# Substitutions in a minibinder against an Acidiphilium JAB domain protein

An aspartate stood out at this binding site, its charged side chain bordering a helical surface rich in leucine, isoleucine and methionine. The site belonged to a JAB domain-containing protein from Acidiphilium, and its partner was a three-helix minibinder of 66 residues. All structures and binding changes here were predicted by computation, not observed in experiments.

Target sequence: MLTDAFFDQLSVCDNDSEILMKLIKMIDPSTDEGAFMQAVEGQFGGIMGLFGASYSKLVKNNAVGENLAILIKYMQIILIRTIKTKIKNKDLISNITQLYDYLLFKNYASQQEKIIIFLLNSKNFLLKEEIISTGTPNNVMFYPQTVIRHVIESSATSFILVHNHPSGDPSPSNDDVIQTRELQKVCKMLAINFHDHIIVGDTDTYSMRKNAILH

Starting binder: SLLLFLFGFMGAIAIYVQSGGNDEVFIEALEYVIRYIEENDPDDEDGRIFIEFLREKVEEFERALQ

Predicted structure:
């Protein structure tokens, strides 16, 4: 059957980018294969970066085109639902690499800098994901009072703080470190578990706890 | 893996486009992807969630054929 033969050919390919290009050419034969492959590797940082890209970034890229951008965005919505289900009903701390995948896939790095809080119950299950602050590209601020209010209002016992760097570099600024330590002091006084502060870049995350900024 | 599921669904869309938008061909392609996932990754939690989505699409297109 044509369907069987087609999927069998895909299953033997060793290169995910080659598979993607074959599929794209079948959907939109006008696609410039060389330009598309170059964009995936060079401009989007790989296939997952392509499927996580913002609509505006996709349509501005001449190699993708508007119709493919819409399809890619629809695929992103399906992926986000799948990945989010993986993190909702599990101990998020024990499965932290799944949170990293979710954060990179949502491609927060291409967006305005923001502070996001992941509010957890006593079993470390995700209760709520909320944006608690947005700022200019170079500076976002969060206040311990705002963070603590969200924890109390959600009946959470612990949280993970996340923010993105639009530059794509997840390395913390000195202000990021200072603000994180100030928040940790308040959380210790209130017996609230501040598990980690994670900074999201283009292809990487930076964990304050893993790098001994949080104790 | 999530890329495998994405490529499966994109493959079904590609077949649908090449068929000139034949809904019966699309249903067959979606059902093939479902079987492929079930046979090769039967206990994968991501696969089960994705299969549920694919089955919803099959039902949607089956209703449209009526």
């Amino acid at each position: 059957m044509l369907t069987d033969a087609f999927f069998d050919q895909l299953s033997v390919c060793d290169n995910d980018s080659e598979i993607l290009m074959k599929l794209i050419k079948m959907i939109d034969p006008s696609t410039d294969e060389g330009a598309f492959m170059q964009a995936v590797e060079g401009q989007f940082g790989g296939i997952m970066g392509l499927f996580g890209a913002s609509y505006s970034k996709l349509v501005k890229n001449n190699a993708v085109g508007e119709n493919l951008a819409i399809l890619i965005k629809y695929m992103q919505i399906i992926l986000i639902r799948t990945i989010k289900t993986k993190i909702k009903n599990k101990d998020l701390i024990s499965n932290i690499t799944q949170l990293y995948d979710y954060l990179l896939f949502k491609n927060y790095a291409s967006q305005q800098e923001k502070i996001i809080i992941f509010l957890l119950n006593s079993k470390n299950f995700l209760l709520k994901e909320e944006i608690i602050s947005t700022g200019t590209p170079n500076n976002v601020m969060f206040y311990p009072q705002t963070v603590i209010r969200h924890v109390i209002e959600s009946s959470a016992t612990s949280f993970i703080l996340v923010h993105n760097h639009p530059s794509g570099d997840p390395s913390p600024s000195n202000d990021d470190v200072i603000q994180t330590r100030e928040l940790q002091k308040v959380c210790k006084m209130l017996a609230i578990n501040f598990h980690d502060h994670i900074i999201v870049g283009d292809t990487d995350t930076y964990s304050m706890r893993k790098n001994a900024i949080l104790h | 893996s999530l890329l495998l599921f994405l490529f499966g669904f994109m493959g079904a869309i590609a077949i649908y486009v090449q068929s000139g938008g034949n809904d019966e061909v699309f249903i067959e392609a979606l059902e093939y992807v479902i079987r492929y996932i079930e046979e090769n990754d039967p206990d994968d939690e991501d696969g089960r969630i994705f299969i549920e989505f694919l089955r919803e699409k099959v039902e949607e297109f089956e209703r449209a054929l009526q």

At the start, binder helix 1 lay along the hydrophobic surface, helix 2 met the target's N-terminal helix, and helix 3 reached from target I78 to K90. Each mutant was made from the best design so far, the incumbent, and compared with it.

## L6Y+V33W

L6Y+V33W seemed to hurt predicted binding, and the incumbent stayed. Binder L6, in helix 1, had nestled against target F51, M75 and L79, while binder V33, in helix 2, had met target F7. The mutant could not be placed reliably. Either larger aromatic may have crowded its site, but the two were not tested separately.

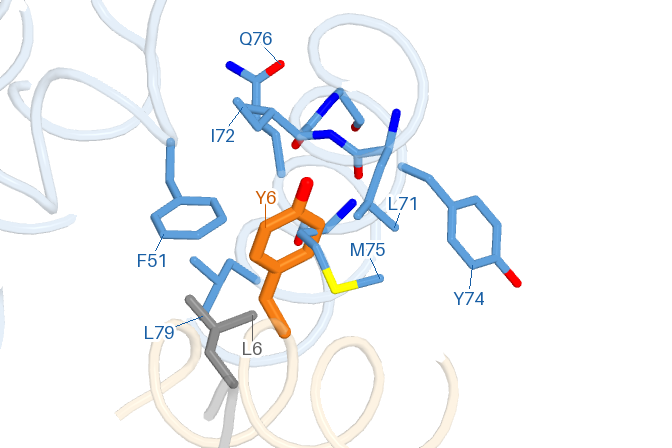
L6Y overlaid on the earlier pose near target F51, M75 and L79, with the old side chain gray, the new one orange and target residues blue. Throughout, dashed lines are the polar contacts of just the one model drawn; a bond that most other predictions lack is treated as absent in the text.

## L3V+F9P+E28Y

With L3V+F9P+E28Y in place, the target was predicted to be engaged less well than by the incumbent. Binder L3 had contacted target D16 and I47, binder F9 had covered target Y74, M75 and I78, and binder E28 had grazed target M1. No dependable pose emerged. Proline was a plausible culprit, since it removed both an aromatic ring and a backbone hydrogen-bond donor from helix 1.

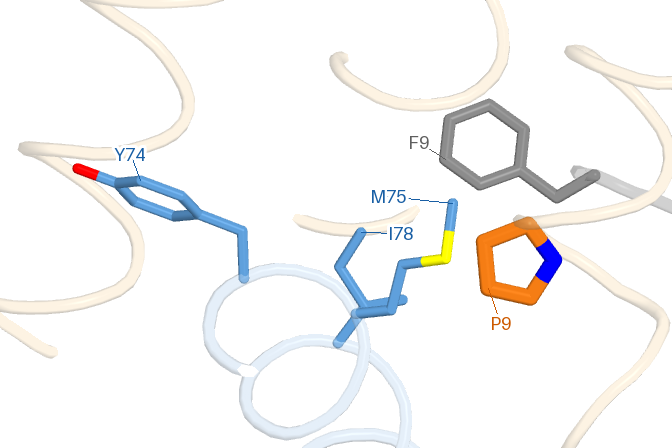
Binder F9P beside target Y74, M75 and I78.

## F7L

F7L weakened modelled binding and was dropped. Binder F7, in helix 1, had rested against target D16, I19, L20 and L23. Leucine kept the hydrophobic character with less bulk, perhaps too little in this background, although the uncertain pose left that unconfirmed.

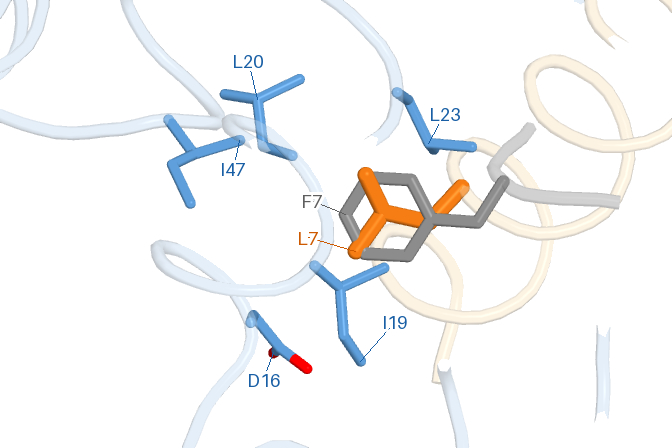
Binder F7L among target D16, I19, L20 and L23.

## L2V+I13R+A29L

L2V+I13R+A29L made the design a less potent binder in the prediction. Binder L2 had met target L79, T82 and I83, binder I13 had met target L71, and binder A29 had brushed target F7. The new contacts could not be established. Putting a charge beside a target leucine may have been costly, as may shortening binder L2.

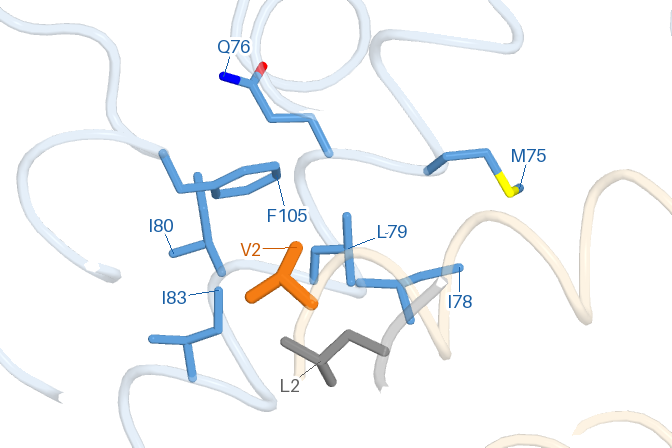
Binder L2V overlaid on the earlier pose near target I78, L79 and I83.

## F7L+F53I+V58I

Carrying F7L+F53I+V58I, the binder was computed to bind worse than the incumbent. In helix 3, binder F53 had leaned on target I78, whereas binder V58 had no lasting target contact. The complex was again uncertain. F7L had already lost alone and could have explained the result, leaving the other substitutions unjudged.

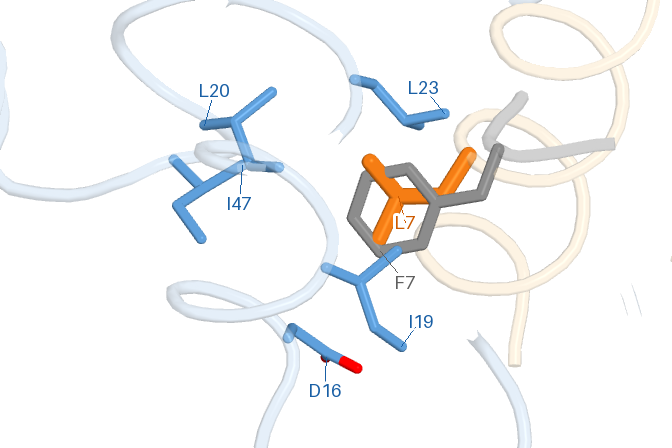
Binder F7L with target D16, I19, L20, L23 and I47.

## L4R

L4R was expected to improve binding greatly, and this mutant became the incumbent. Binder L4, in helix 1, had made no sustained contact, but arginine reached target I19. Binder L3 also gained target F51, and binder E45 settled against target K86. Arginine probably suited this border because its long hydrocarbon stem could lie against isoleucine while its positive tip approached target D16.

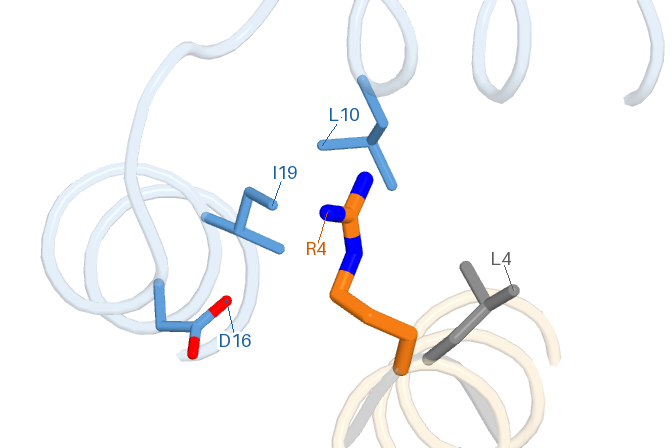
Binder L4R near target L10, D16 and I19.

## F7L+G8F+I15L

F7L+G8F+I15L appeared to help predicted binding, and all three helix 1 substitutions were carried forward. Binder G8 had only skimmed target F7, but the new ring lay against target F7 and L10. Binder L7 exchanged target L23 for F51, and binder L15 retained target T3, F6 and F7. In helix 2, binder E28 gained a hydrogen bond to target T3, and binder A29 closed on target F7.

Filling the space left by glycine was an attractive explanation, though no mutant isolated it. F7L, unfavorable alone in the starting design, was at least tolerated in this company.

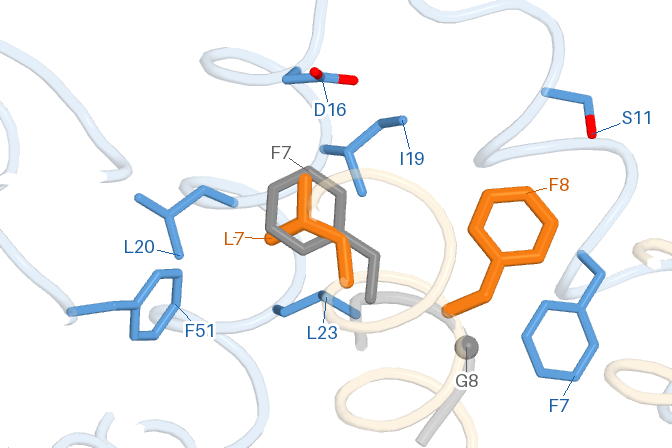
Binder F7L+G8F with target F7, S11, I19, L20 and F51.

## F9L

With F9L in place, modelled engagement of the target fell below the incumbent's. Leucine kept target M75 and I78 but lost Y74, and binder L6 lost target I78. The broader phenyl ring probably filled this patch better.

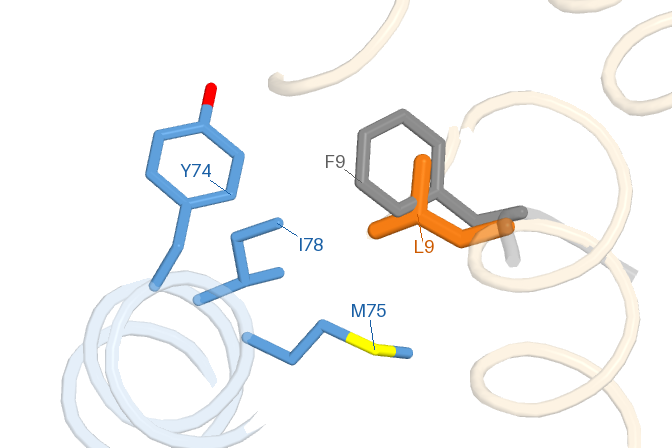
Binder F9L against target Y74, M75 and I78.

## L3F+A14E+A29L

L3F+A14E+A29L sharply weakened predicted binding. Binder L3 had fitted among target D16, I47, M48 and F51, binder A14 against target M26 and I27, and binder A29 against target F7. With no trustworthy pose, the cause remained an inference: glutamate may have forced a charge onto a nonpolar patch, or the larger side chains may have lacked room.

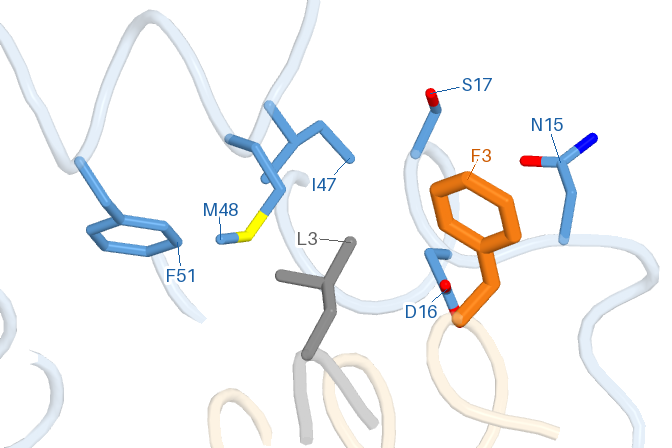
Binder L3F overlaid on the earlier pose near target D16, I47, M48 and F51.

## R4K+F9W+A12V

R4K+F9W+A12V left the binder far less potent in computed binding. Binder R4 had formed a salt bridge with target D16 and lain against target I19, and lysine held neither. Binder W9 kept target Y74 and M75 but lost I78, while binder V12, like alanine, only grazed target F7. Positive charge alone seemed insufficient at binder position 4, although the bulky tryptophan could have shared the blame.

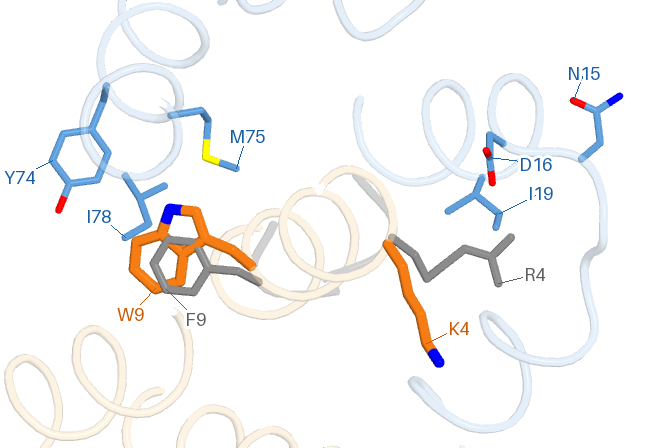
Binder R4K+F9W with target D16, I19, Y74, M75 and I78.

## L2V+E28R+A29R

Carrying L2V+E28R+A29R, the binder was predicted to bind far worse. Binder L2 had contacted target L79 and T82, binder E28 had hydrogen-bonded to target T3, and binder A29 had sat against target F7. The mutant's placement was unresolved. Two long, charged side chains may have disrupted the close approach of helix 2, though L2V could also have contributed.

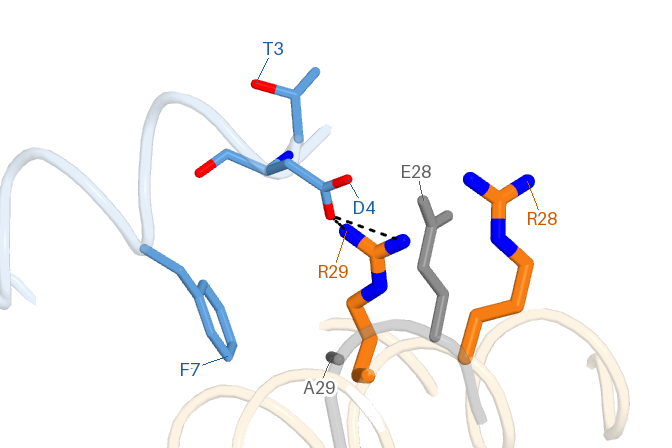
Binder E28R+A29R near target T3, D4 and F7.

## E28H

E28H was expected to leave binding about as it was, so E28 stayed. Histidine still touched target T3, but its hydrogen bond went to target D4 instead. One polar contact apparently replaced another. Gains elsewhere, including a hydrogen bond from binder R4 to the backbone of target C13, brought no clear benefit.

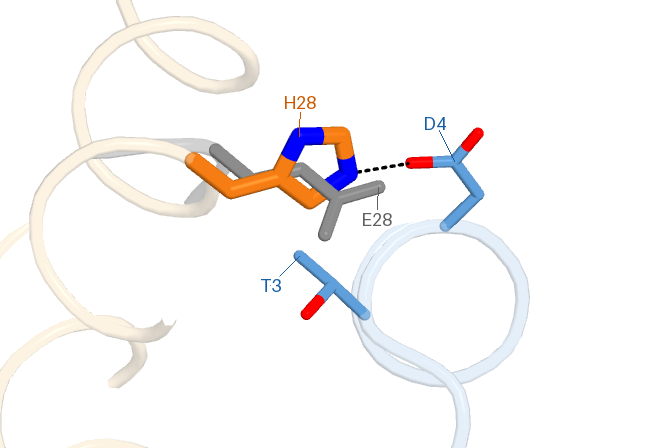
Binder E28H beside target T3 and D4.

## L3F+L7M+E45Q

L3F+L7M+E45Q seemed to hurt modelled binding severely. Binder F3 lost target F51, and binder M7 traded target D16 for L23. In helix 3, neutral Q45 gave up the salt bridge to target K90 and the contact with target K86. Binder R4, though unchanged, lost target D16 and I19. The broken salt bridges plausibly outweighed new contacts such as binder M10 with target I24.

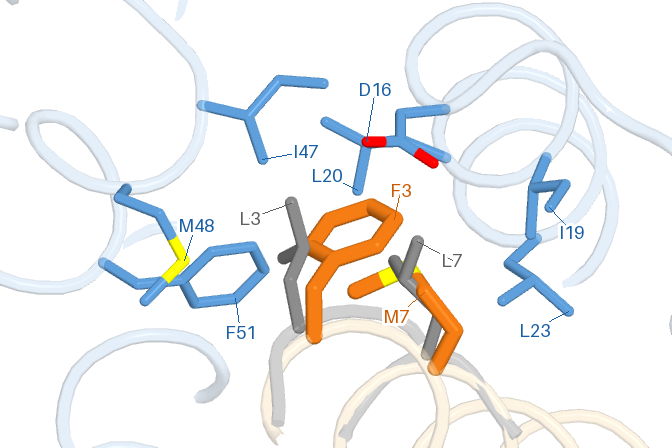
Binder L3F+L7M among target D16, I19, L23, M48 and F51.

## L7H

With L7H in place, the target was engaged far less well in the prediction. Binder L7 had occupied a mostly hydrophobic pocket formed by target D16, I19, L20 and F51. No reliable complex emerged, but this single substitution suggested that burying a polar imidazole there was costly, even near an aspartate.

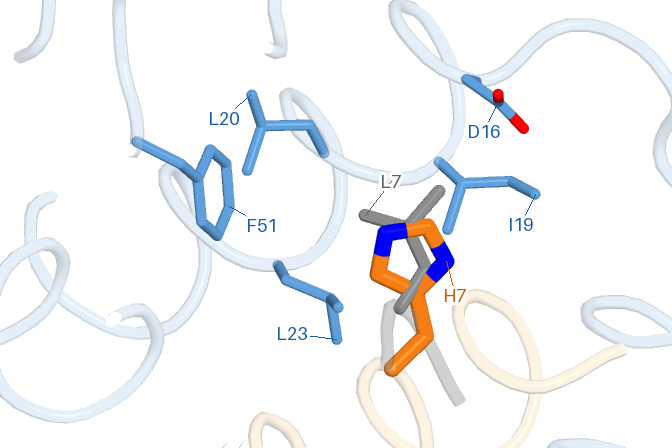
Binder L7H among target D16, I19, L20, L23 and F51.

## L3T+F53I

L3T+F53I strengthened predicted binding and gave the new incumbent. Binder T3 retained target D16, I47 and M48 while releasing F51, and binder I53 kept target I78 and added R81. Binder L6 gained target M48 but lost M75 and I78, and binder L2 lost target T82. A small polar residue may have suited the edge near target D16, but these mixed changes did not clearly explain the gain or assign it to either substitution.

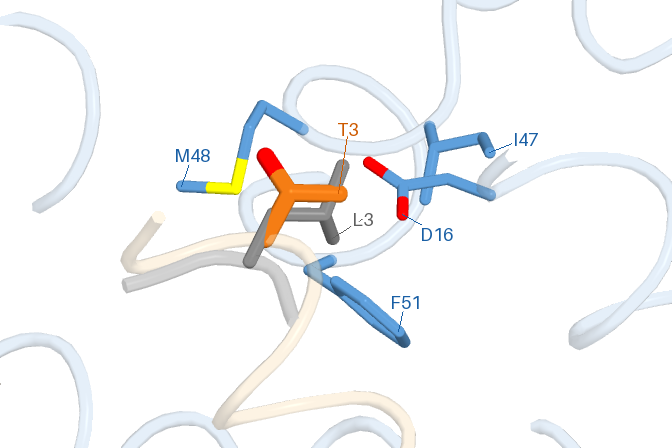
Binder L3T with target D16, I47, M48 and F51.

## V17M

V17M left the binder about equally potent in computed binding and was not kept. Binder V17, late in helix 1, had no persistent target contact, and methionine merely brushed target I27. The position was probably too peripheral for the extra length to matter.

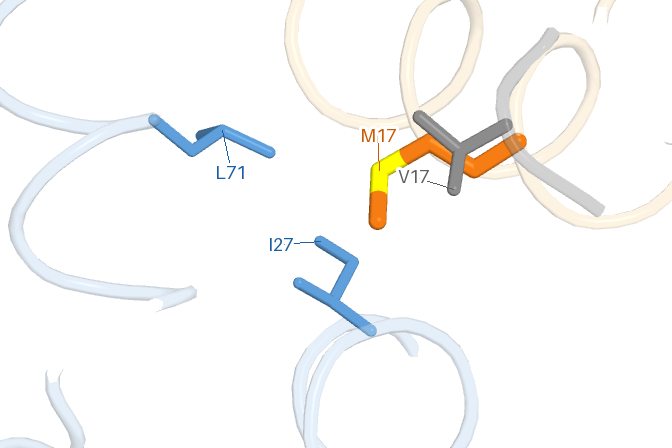
Binder V17M near target I27 and L71.

## The final design

The best design carried L3T+L4R+F7L+G8F+I15L+F53I. It was predicted to bind far better than the start, with a confidently modelled interface.

Final binder: SLTRFLLFFMGAIALYVQSGGNDEVFIEALEYVIRYIEENDPDDEDGRIFIEILREKVEEFERALQ

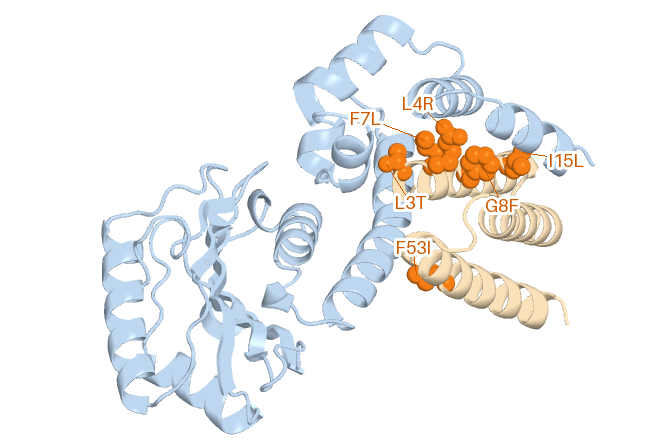
The final complex, with the target pale blue, the binder pale orange and side chains that differ from the start as orange spheres.

## What the target wanted

The predictions favored a hydrophobic face on binder helix 1, with L6, L7, F9 and M10 covering the surface around target L20, F51 and M75. Phenylalanine beat leucine at binder position 9, although its contact with target Y74 was absent from the final design. Binder F8 and L15, introduced together, joined A29, Y32 and V33 around target F7.

At the margins, the clearest preference was arginine at binder position 4, pairing with target D16. Acidic binder E45, D46 and E56 met target K90, K86 and R81, respectively. Smaller side chains at binder positions 3 and 53, threonine and isoleucine, were favored as a pair.

The predictions argued directly against histidine at binder position 7. Less certainly, because the substitutions came in combinations, they discouraged proline in helix 1, charge at binder positions 13, 14 and 29, extra bulk at 3, 6, 29 and 33, and giving up the salt bridges of binder R4 and E45.